The target is Nucleoid-associated protein G4Y79_21510, from bacteria; proteins of this broad class bind and help organize bacterial DNA. The binder is an antibody Fv, made of a VH and a VL domain, and residues are numbered sequentially along each chain.

Target sequence: MSKKRRGVPGGMPGGGGAGMGGMMAQLQKMQADMAEAQEALEHETVEVSVGGGALTIVITGHQRVQSININPDVIDFEDEEWTTDLQDLLVSAVNQAIEQSQTMAAERMEKITGGLGDMLPPGMGGLMG

Starting design, VH then VL: VH: EVQLVESGGGLVQPGGSLRLSCAASGFIFSLEDMHWVRQAPGKGLEWVGLIDPKKGITIYDPKFQDRATISADNSKNTAYLQMNSLRAEDTAVYYCARLDPLFQLYWGQGTLVTVSS VL: DIQMTQSPSSLSASVGDRVTITCRASRDIGIYLNWYQQKPGKAPKVLIYYIALLAEGVPSRFSGSGSGTDYTLTISSLQPEDFATYYCLQFYDFPWTFGQGTKVEIK

Backbone model:
């Protein structure tokens, strides 16, 4: 008897003081806020620096790299492996930039949708993590 | 700009396999469920299954569960659908779709798979 | 599995007509019903979510209502761009299931 046996069927709007109208208004506000956040993330940036400032990457909330700056003052051009070292730094910097872009977007979205709780479908409730 | 591009369709013989790709951009791939839905020519929409790319959790319509595998590669922002033991009735346009936090599906343009001798 | 039955399967209407499409679920699915619009040769597009909320950019001539097992999509004054196939989708429980579709054609 694994039916989704909530005493009020799961996600019945109007169980709280706000009722159906309040739930619908909340969902509409979330939709509007998500659209606004997506627009903002297209232009908002985060900066990643590696190698003691040797490499700096600016990336948007949509994972679009805007700039890469290499500071030659911290690169030892007399080291015969300097290109390999720079390539390794570049891989590290790009991966970090992607991760920070993802974190910025995820945090922005979580602030908007964190209150969805009671409106999740019952099938998804069984997979709550 | 959010985009979903399916690829990998084409002509396949009965008993064969398909492996479709869904390349995603313009959103955080690992944060949204990716769905596969198909549509046979002149017919309606049929849900195949989904993946949560962060947790790797997959859910299938039982009619496909023993021959379909949905997977994701977060480093490529790409979801995949593998189906084996194809039959003529598997001929369809296959869509991928991302699911937003308000349970709205946003669809790619689809890729046609034709299963024919 | 939750079966979704749409009525009618097709209809012919003129520009300006009021169009009503129904979707019946084989069990109570609460608020967990969306509507999608599909034009020939195109991917489906979300029209209404959570029974009645208009997706971004959807004109106000579209409305949704219903509860329990019976749901309705209404187009108050049909426009030329509304000739399409409409699908309901239940997302109450897995597997997710669509109605069979309602094709709206020009009369």
């Amino acid at each position: 008897m694994s039916k989704k046996r909530r005493g009020v069927p799961g996600g019945m709007p109007g169980g709280g003081g706000a009722g159906m109208g309040g739930m619908m208004a909340q969902l509409q506000k979330m939709q509007a806020d998500m659209a606004e956040a997506q627009e903002a993330l297209e232009h908002e940036t985060v900066e990643v620096s590696v190698g003691g400032g040797a490499l700096t990457i600016v990336i948007t909330g949509h994972q679009r790299v805007q700039s890469i700056n290499i500071n030659p003052d911290v690169i030892d051009f007399e080291d015969e492996e300097w290109t390999t070292d720079l390539q390794d730094l570049l891989v590290s910097a790009v991966n970090q930039a992607i991760e920070q872009s993802q974190t910025m977007a995820a945090e922005r979205m979580e602030k908007i949708t964190g209150g969805l709780g009671d409106m999740l479908p019952p099938g998804m409730g069984g997979l709550m993590g | 700009e959010v985009q979903l591009v399916e690829s990998g369709g084409g002509l396949v013989q009965p008993g064969g396999s398909l492996r479709l790709s869904c390349a995603a951009s313009g959103f955080i791939f690992s944060l949204e469920d990716m769905h596969w839905v198909r549509q046979a020519p002149g017919k309606g929409l049929e849900w195949v299954g989904l993946i949560d790319p962060k947790k790797g959790i997959t859910i299938y319509d039982p009619k496909f569960q023993d021959r379909a595998t949905i997977s994701a590669d977060n480093s490529k922002n790409t979801a995949y659908l593998q189906m084996n033991s194809l039959r003529a009735e598997d001929t369809a346009v296959y869509y991928c779709a991302r699911l937003d936090p308000l349970f709205q599906l946003y669809w790619g343009q689809g890729t046609l798979v034709t299963v024919s001798s | 599995d939750i079966q979704m039955t749409q009525s009618p399967s097709s209809l012919s209407a003129s520009v300006g007509d009021r169009v009503t499409i129904t979707c019946r679920a084989s069990r109570d699915i609460g608020i967990y019903l969306n509507w999608y619009q599909q034009k020939p040769g195109k991917a489906p597009k979300v029209l209404i979510y959570y029974i009645a909320l208009l997706a971004e950019g959807v004109p106000s001539r579209f409305s949704g209502s219903g509860s329990g097992t019976d749901y309705t999509l209404t187009i108050s004054s049909l426009q030329p761009e509304d000739f399409a196939t409409y699908y309901c989708l239940q997302f109450y429980d897995f597997p997710w299931t669509f109605g069979q579709g309602t094709k709206v054609e020009i009369k």

The starting design sits on a greasy patch built largely from target helices and rich in methionine and leucine, with a loop around target M119 to P121 at its edge. From VH, L102 lies against target M30, Q31 and M34, while F103 reaches target L120, P121 and M124. From VL, Y32 covers target M119 to P122, Y50 and L53 both meet target L27, and F94 rests on target G123, M124 and L127. Polar contacts are few, so most of the interface is side-chain packing.

The structures here are computed, and so is every change in binding: nothing was measured in a lab.

## Trial 1: VH F103K; VL Y32E, Y50E, D93N

Four substitutions arrive together. VH F103 packs against target L120, P121 and M124. VL Y32 covers target M119 to P122 and hydrogen-bonds to the backbone of L120. VL Y50 sits on target L27 and hydrogen-bonds to the backbone of M119, while VL D93 only grazes target G123.

Predicted target affinity of this variant versus the best design so far, here the starting design: much lower. The starting design stays in place. The model finds no reliable placement for the new side chains, so there are no new contacts to read. A likely reason is charge: one lysine and two glutamates replace aromatic rings on a mostly hydrophobic surface.

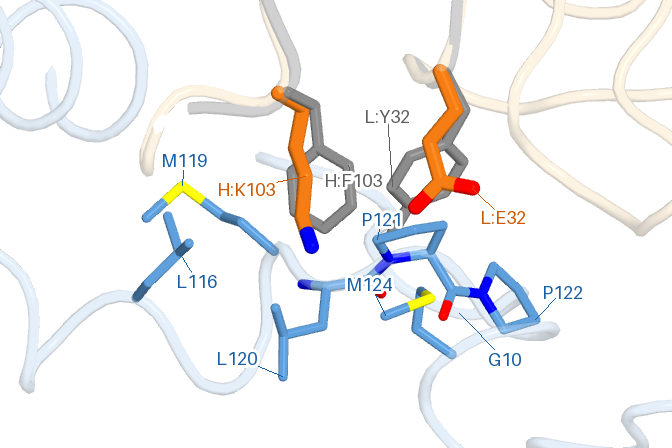
VL Y32E and VH F103K laid onto the earlier design's pose near target L120, P121 and M124, with old side chains gray, new ones orange and target residues blue. Only one of the repeated predictions is pictured each time, with dashes for its possible hydrogen bonds; the text counts only contacts that most of the models share.

## Trial 2: VL Y50S, L53Y

Both substitutions fall in CDR-L2. Y50 has the contacts just described, and L53 nestles among target M24, L27 and Q28.

Binding was evaluated computationally for Y50S with L53Y, which badly hurts it in the prediction. The best design so far is unchanged. Again the modelled placement is too uncertain to yield contacts. Serine is probably too small to fill the space of a tyrosine ring, though the pair can't be separated.

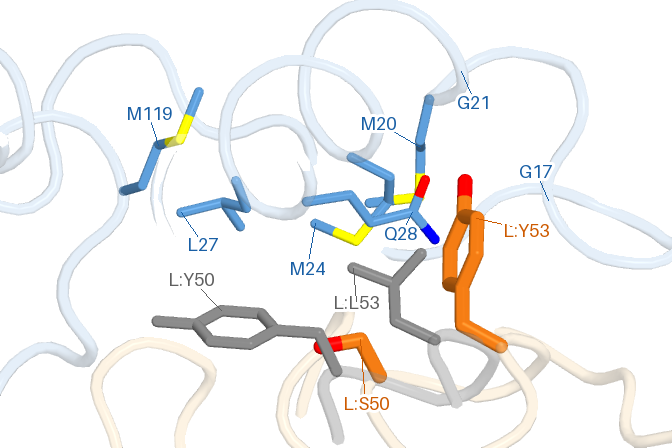
VL L53Y and Y50S, with target M24, L27, Q28 and M119 among the residues drawn.

## Trial 3: VH D33N; VL Y50R

VH D33 makes only slight contact with target M124. VL Y50 again gives up its place on target L27 and beside the M119 backbone, this time to arginine.

The modelled interaction of this variant loses strength against the best design so far, which is kept. Yet R50 still packs against target L27, adds M119, and keeps the hydrogen bond to the M119 backbone. N33 touches target M124 and L127 only lightly. The contacts don't explain the loss.

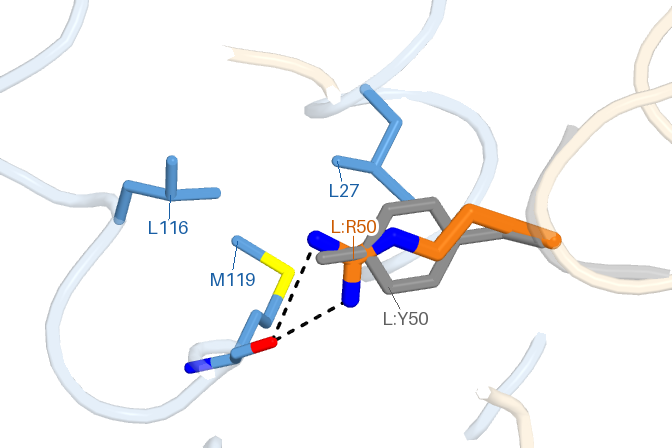
VL Y50R beside target L27, L116 and M119.

## Trial 4: VH L31K, P53L; VL Y32F, Y92R

VH L31 lies on target A106, and VH P53 has no lasting target contact. VL Y32 packs along target M119 to P122 and bonds to the L120 backbone. VL Y92 rests on target P122 and pairs backbone to backbone with G123.

For this variant, the predicted strength of binding persists, about level with the best design so far, and none of the four substitutions is carried forward. F32 keeps all of its packing but loses the hydrogen bond to the L120 backbone. K31 and R92 hold the contacts of the residues they replace, and L53 still finds none. The surviving packing probably accounts for the small effect.

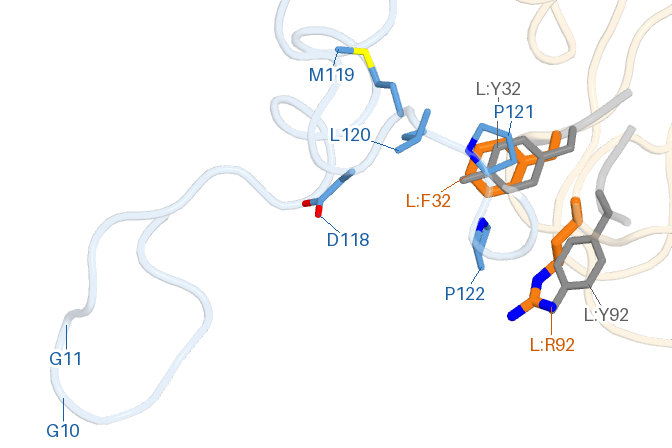
VL Y32F and Y92R, near target M119, L120, P121 and P122.

## Trial 5: VH K55F; VL L53M

VH K55 has no steady contact with the target. VL L53 packs against target M24, L27 and Q28.

Predicted affinity for the K55F and L53M variant stays about the same, and the best design so far carries on without them. F55 remains out of contact, while M53 touches the same three target residues as before. Leucine and methionine are both hydrophobic and similar in size, which likely makes this an easy exchange.

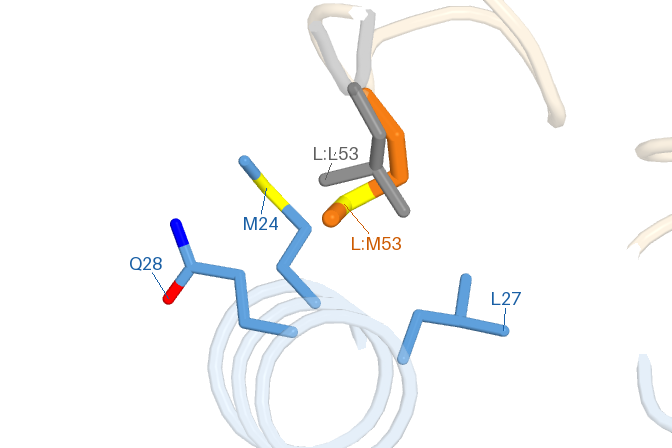
VL L53M among target M24, L27 and Q28.

## Trial 6: VH D100Y; VL Y32H

VH D100, in CDR-H3, sits against target M34. VL Y32 is changed again, now to histidine.

The variant is annotated as affinity-enhancing by the prediction, and both substitutions carry forward in a new best design so far. Y100 still packs on target M34 and adds a hydrogen bond to Q38. H32 contacts target L120 and P121 and bonds to the backbones of M119 and L120. The binder also shifts, bringing VH F103 onto target L116 and VL I31 onto M119. Tyrosine plausibly suits position 100 because it pairs an aromatic ring with a polar group and removes a negative charge beside methionine. The trial doesn't show how much H32 contributes.

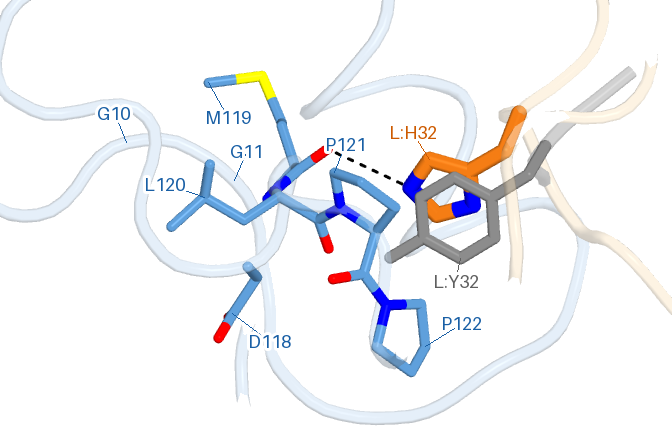
VL Y32H, with target M119, L120, P121 and P122 among the residues drawn.

## Trial 7: VH F27N, Y100I, F103M; VL I31W

In the new best design so far, VH F27 lightly touches target Q102, Y100 holds M34 and Q38, and F103 spans L116, L120, P121 and M124. VL I31 packs against target M20, M23 and M119.

Predicted target affinity of this variant versus the best design so far: much lower. The substitutions are dropped. W31 actually gains target M12 and M24, but I100 has no steady contact, and M103 keeps only target P121 and M124. Isoleucine has neither tyrosine's ring nor its polar group, which may be part of the cost.

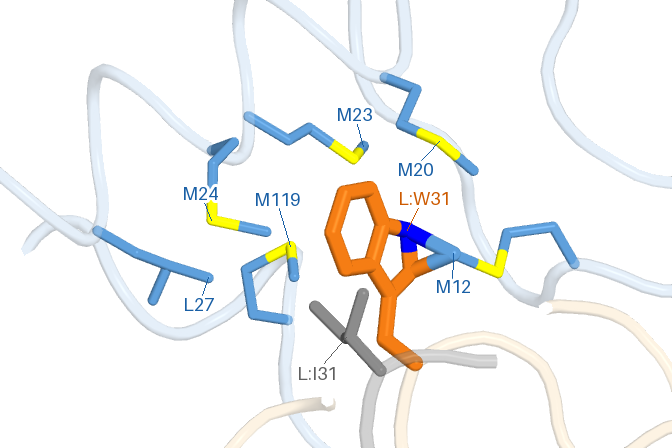
VL I31W among target M12, M20, M23, M24 and M119.

## Trial 8: VH I28T, Y100D; VL H32Y, A52I

Two of these return to the starting residues: aspartate at VH 100 and tyrosine at VL 32. VH I28 now packs on target Q102, and VL A52 lightly touches target M24.

Binding was evaluated computationally for this variant, which is predicted to bind far more weakly. The best design so far stands. D100 only skims target M34 and loses the bond to Q38, and T28 has no steady contact. Y32 regains its broad packing, and I52 settles on target M24. The shorter, charged aspartate is a plausible contributor to the loss.

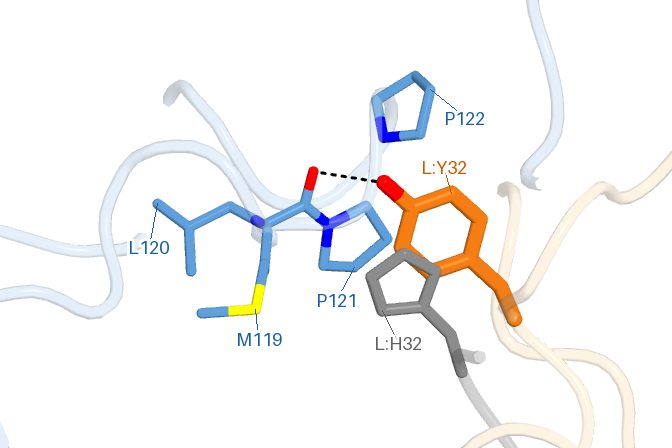
VL H32Y beside target M119, L120, P121 and P122.

## Trial 9: VH I28T, F103G; VL F91L, F94M

VH I28 lies on target Q102, and F103 on L116, L120, P121 and M124. VL F91 packs on target P121, while F94 covers G123, M124 and L127.

The modelled interaction of this variant loses a great deal of strength against the best design so far, which stays. G103 keeps only a faint touch on target M128, and L91 only light contact with P121 and M124. M94 still holds target M124 and L127, and T28 still meets Q102. Glycine has no side chain to replace the phenylalanine ring, a likely share of the damage.

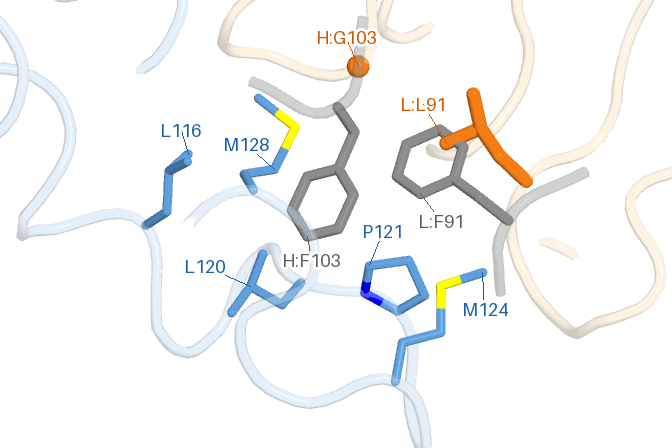
VH F103G and VL F91L, with target L116, L120, P121, M124 and M128.

## Trial 10: VH I28T, E32R, D33F, Y100D

All four substitutions are in VH. I28 packs on target Q102, E32 has no steady contact, D33 grazes M124, and Y100 holds M34 and Q38.

For this variant, the predicted strength of binding shrinks, and nothing is carried forward. F33 does pack on target M124 and L127, but T28 and R32 make only light contacts. D100 stays on target M34 without the bond to Q38, and losing that polar contact may outweigh what F33 gains.

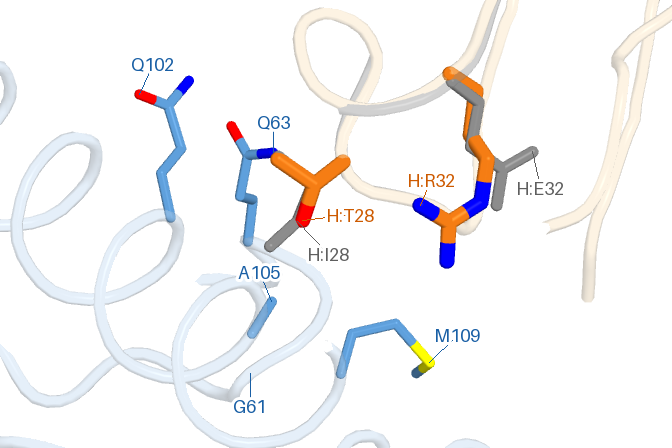
VH I28T and E32R, with the old binder laid onto the new pose, near target Q63, Q102, A105 and M109.

## Trial 11: VH K54V; VL H32Y, I51A, A52F

VH K54 has no steady target contact. VL H32 bonds to the backbones of target M119 and L120, I51 packs on M20, and A52 lightly touches M24.

Predicted affinity for this variant goes down, so the best design so far remains. A51 loses its target contact, while F52 gains M12, M20 and M24. Y32 packs broadly over target M119 to P122. The binder moves, and the unchanged VH Y100 loses both target M34 and Q38, a likely part of the cost.

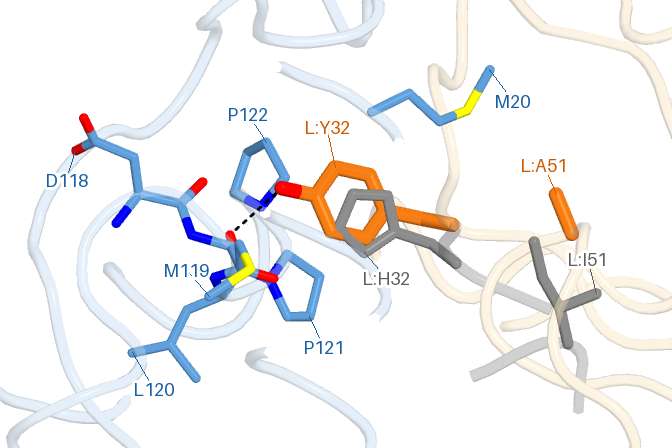
VL H32Y and I51A, near target M20, M119, L120 and P121.

## Trial 12: VH I28S, D33F; VL I51T, Y92L

VH I28 rests on target Q102, and D33 grazes M124. VL I51 packs on target M20, and Y92 sits on P122 with its backbone paired to G123.

The variant is annotated as affinity-enhancing, again by prediction, and all four substitutions carry forward in a new best design so far. F33 packs against target M124, L127 and M128. S28 keeps Q102, L92 keeps both of the old contacts, and T51 lets go of M20. An uncharged aromatic ring plausibly suits the greasy surface facing VH 33 better than aspartate does. Still, F33 was also present in trial 10, so it doesn't guarantee a gain, and the four effects can't be separated.

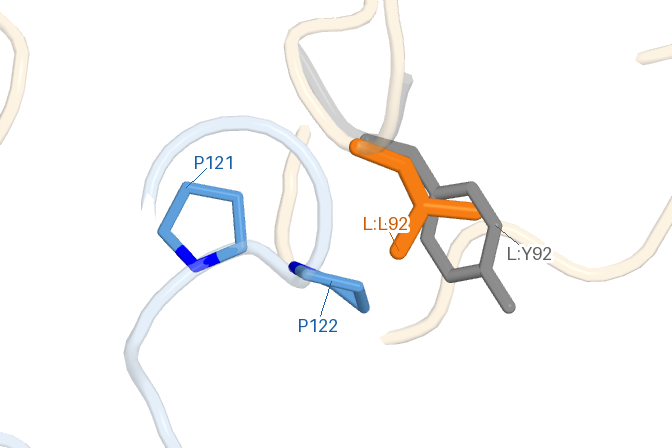
VL Y92L against target P121 and P122.

## Trial 13: VH S28T, P101L, L102F; VL H32Y

VH S28 packs on target Q102, P101 on M34 and M109, and L102 on M30, M34 and T113. VL H32 bonds to the M119 backbone and packs on P121.

Predicted target affinity of this variant versus the best design so far: much lower. It is set aside. L101 keeps both of its contacts, F102 trades target T113 for L116, and Y32 gains contacts. T28 touches Q102 only lightly, and the backbone bond from VH G26 to target Q63 disappears. These modest changes don't account for so large a loss.

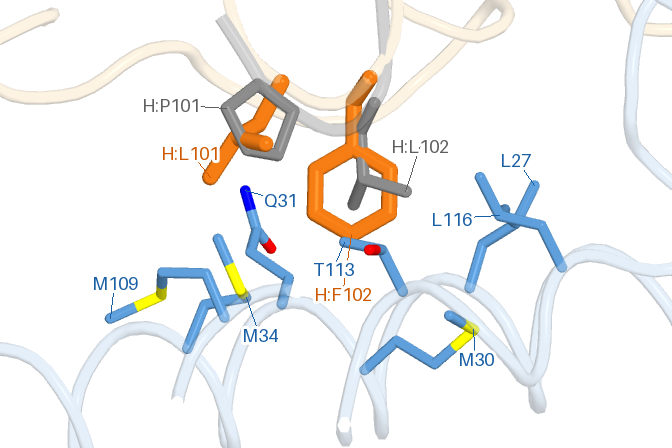
VH L102F and P101L among target M30, M34, M109, T113 and L116.

## Trial 14: VL Y50M, F91I

VL Y50 packs on target L27 and bonds to the M119 backbone. VL F91 packs on target P121.

Binding was evaluated computationally for Y50M with F91I, which severely hurts predicted binding. Neither substitution is kept. M50 still reaches target L27 but loses the bond to M119, and I91 makes only slight contact with P121. Methionine lacks tyrosine's hydroxyl group, which probably matters here.

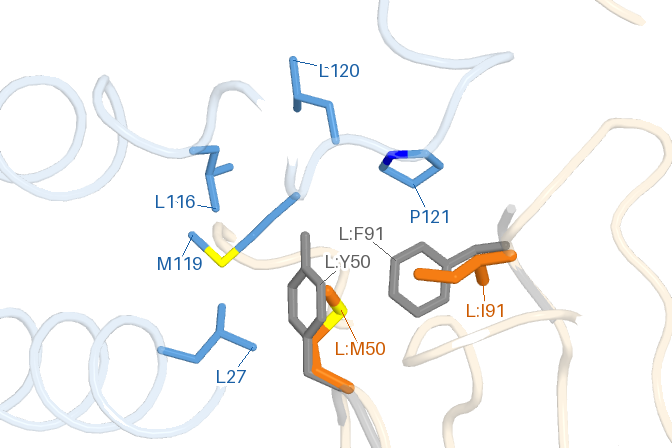
VL Y50M and F91I, near target L27, M119, L120 and P121.

## The best design overall

The best design is the one from trial 12. It differs from the start by VH I28S, D33F and D100Y and by VL Y32H, I51T and Y92L, and its predicted affinity is far higher than the starting design's.

Final design, VH then VL: VH: EVQLVESGGGLVQPGGSLRLSCAASGFSFSLEFMHWVRQAPGKGLEWVGLIDPKKGITIYDPKFQDRATISADNSKNTAYLQMNSLRAEDTAVYYCARLYPLFQLYWGQGTLVTVSS VL: DIQMTQSPSSLSASVGDRVTITCRASRDIGIHLNWYQQKPGKAPKVLIYYTALLAEGVPSRFSGSGSGTDYTLTISSLQPEDFATYYCLQFLDFPWTFGQGTKVEIK

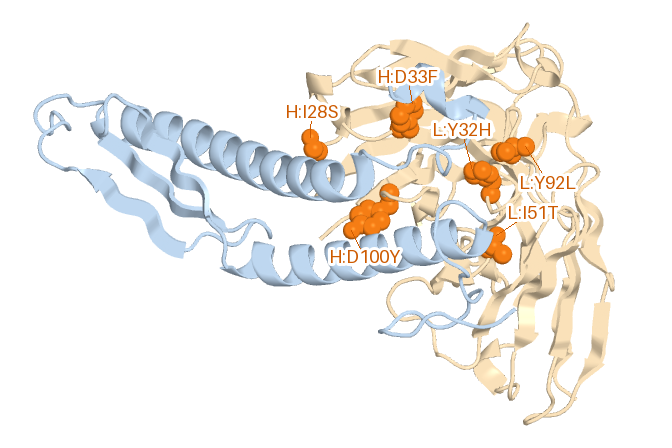
The whole final complex, with the target pale blue, the binder pale orange, and the side chains that differ from the start shown as orange spheres.

## What this target wants from a binder

The predictions favor a broad hydrophobic face with a few well-placed polar contacts. In VH, position 103 is best left as phenylalanine: lysine, methionine and glycine all appear in much weaker variants, though always with other changes. Position 100 favors tyrosine, which can both pack on target M34 and bond to Q38; isoleucine and aspartate appear only in losing variants once tyrosine is in place. Phenylalanine at 33 looks useful against target M124 and L127, but its record is mixed.

In VL, tyrosine at 50 is the safest choice, since glutamate, serine, arginine and methionine all accompany losses. Phenylalanine at 91 looks similarly worth keeping. Position 53 accepts leucine or methionine, and position 92 tolerates several side chains while its backbone pairs with target G123. Histidine at 32 belongs to both improved designs, and every return to tyrosine comes with a loss, but never alone.

Avoid putting charge against the methionine and leucine surface, or trimming the central aromatic rings. Extra contacts are not enough by themselves: some variants gain them, or keep nearly all of them, and are still predicted to bind less well.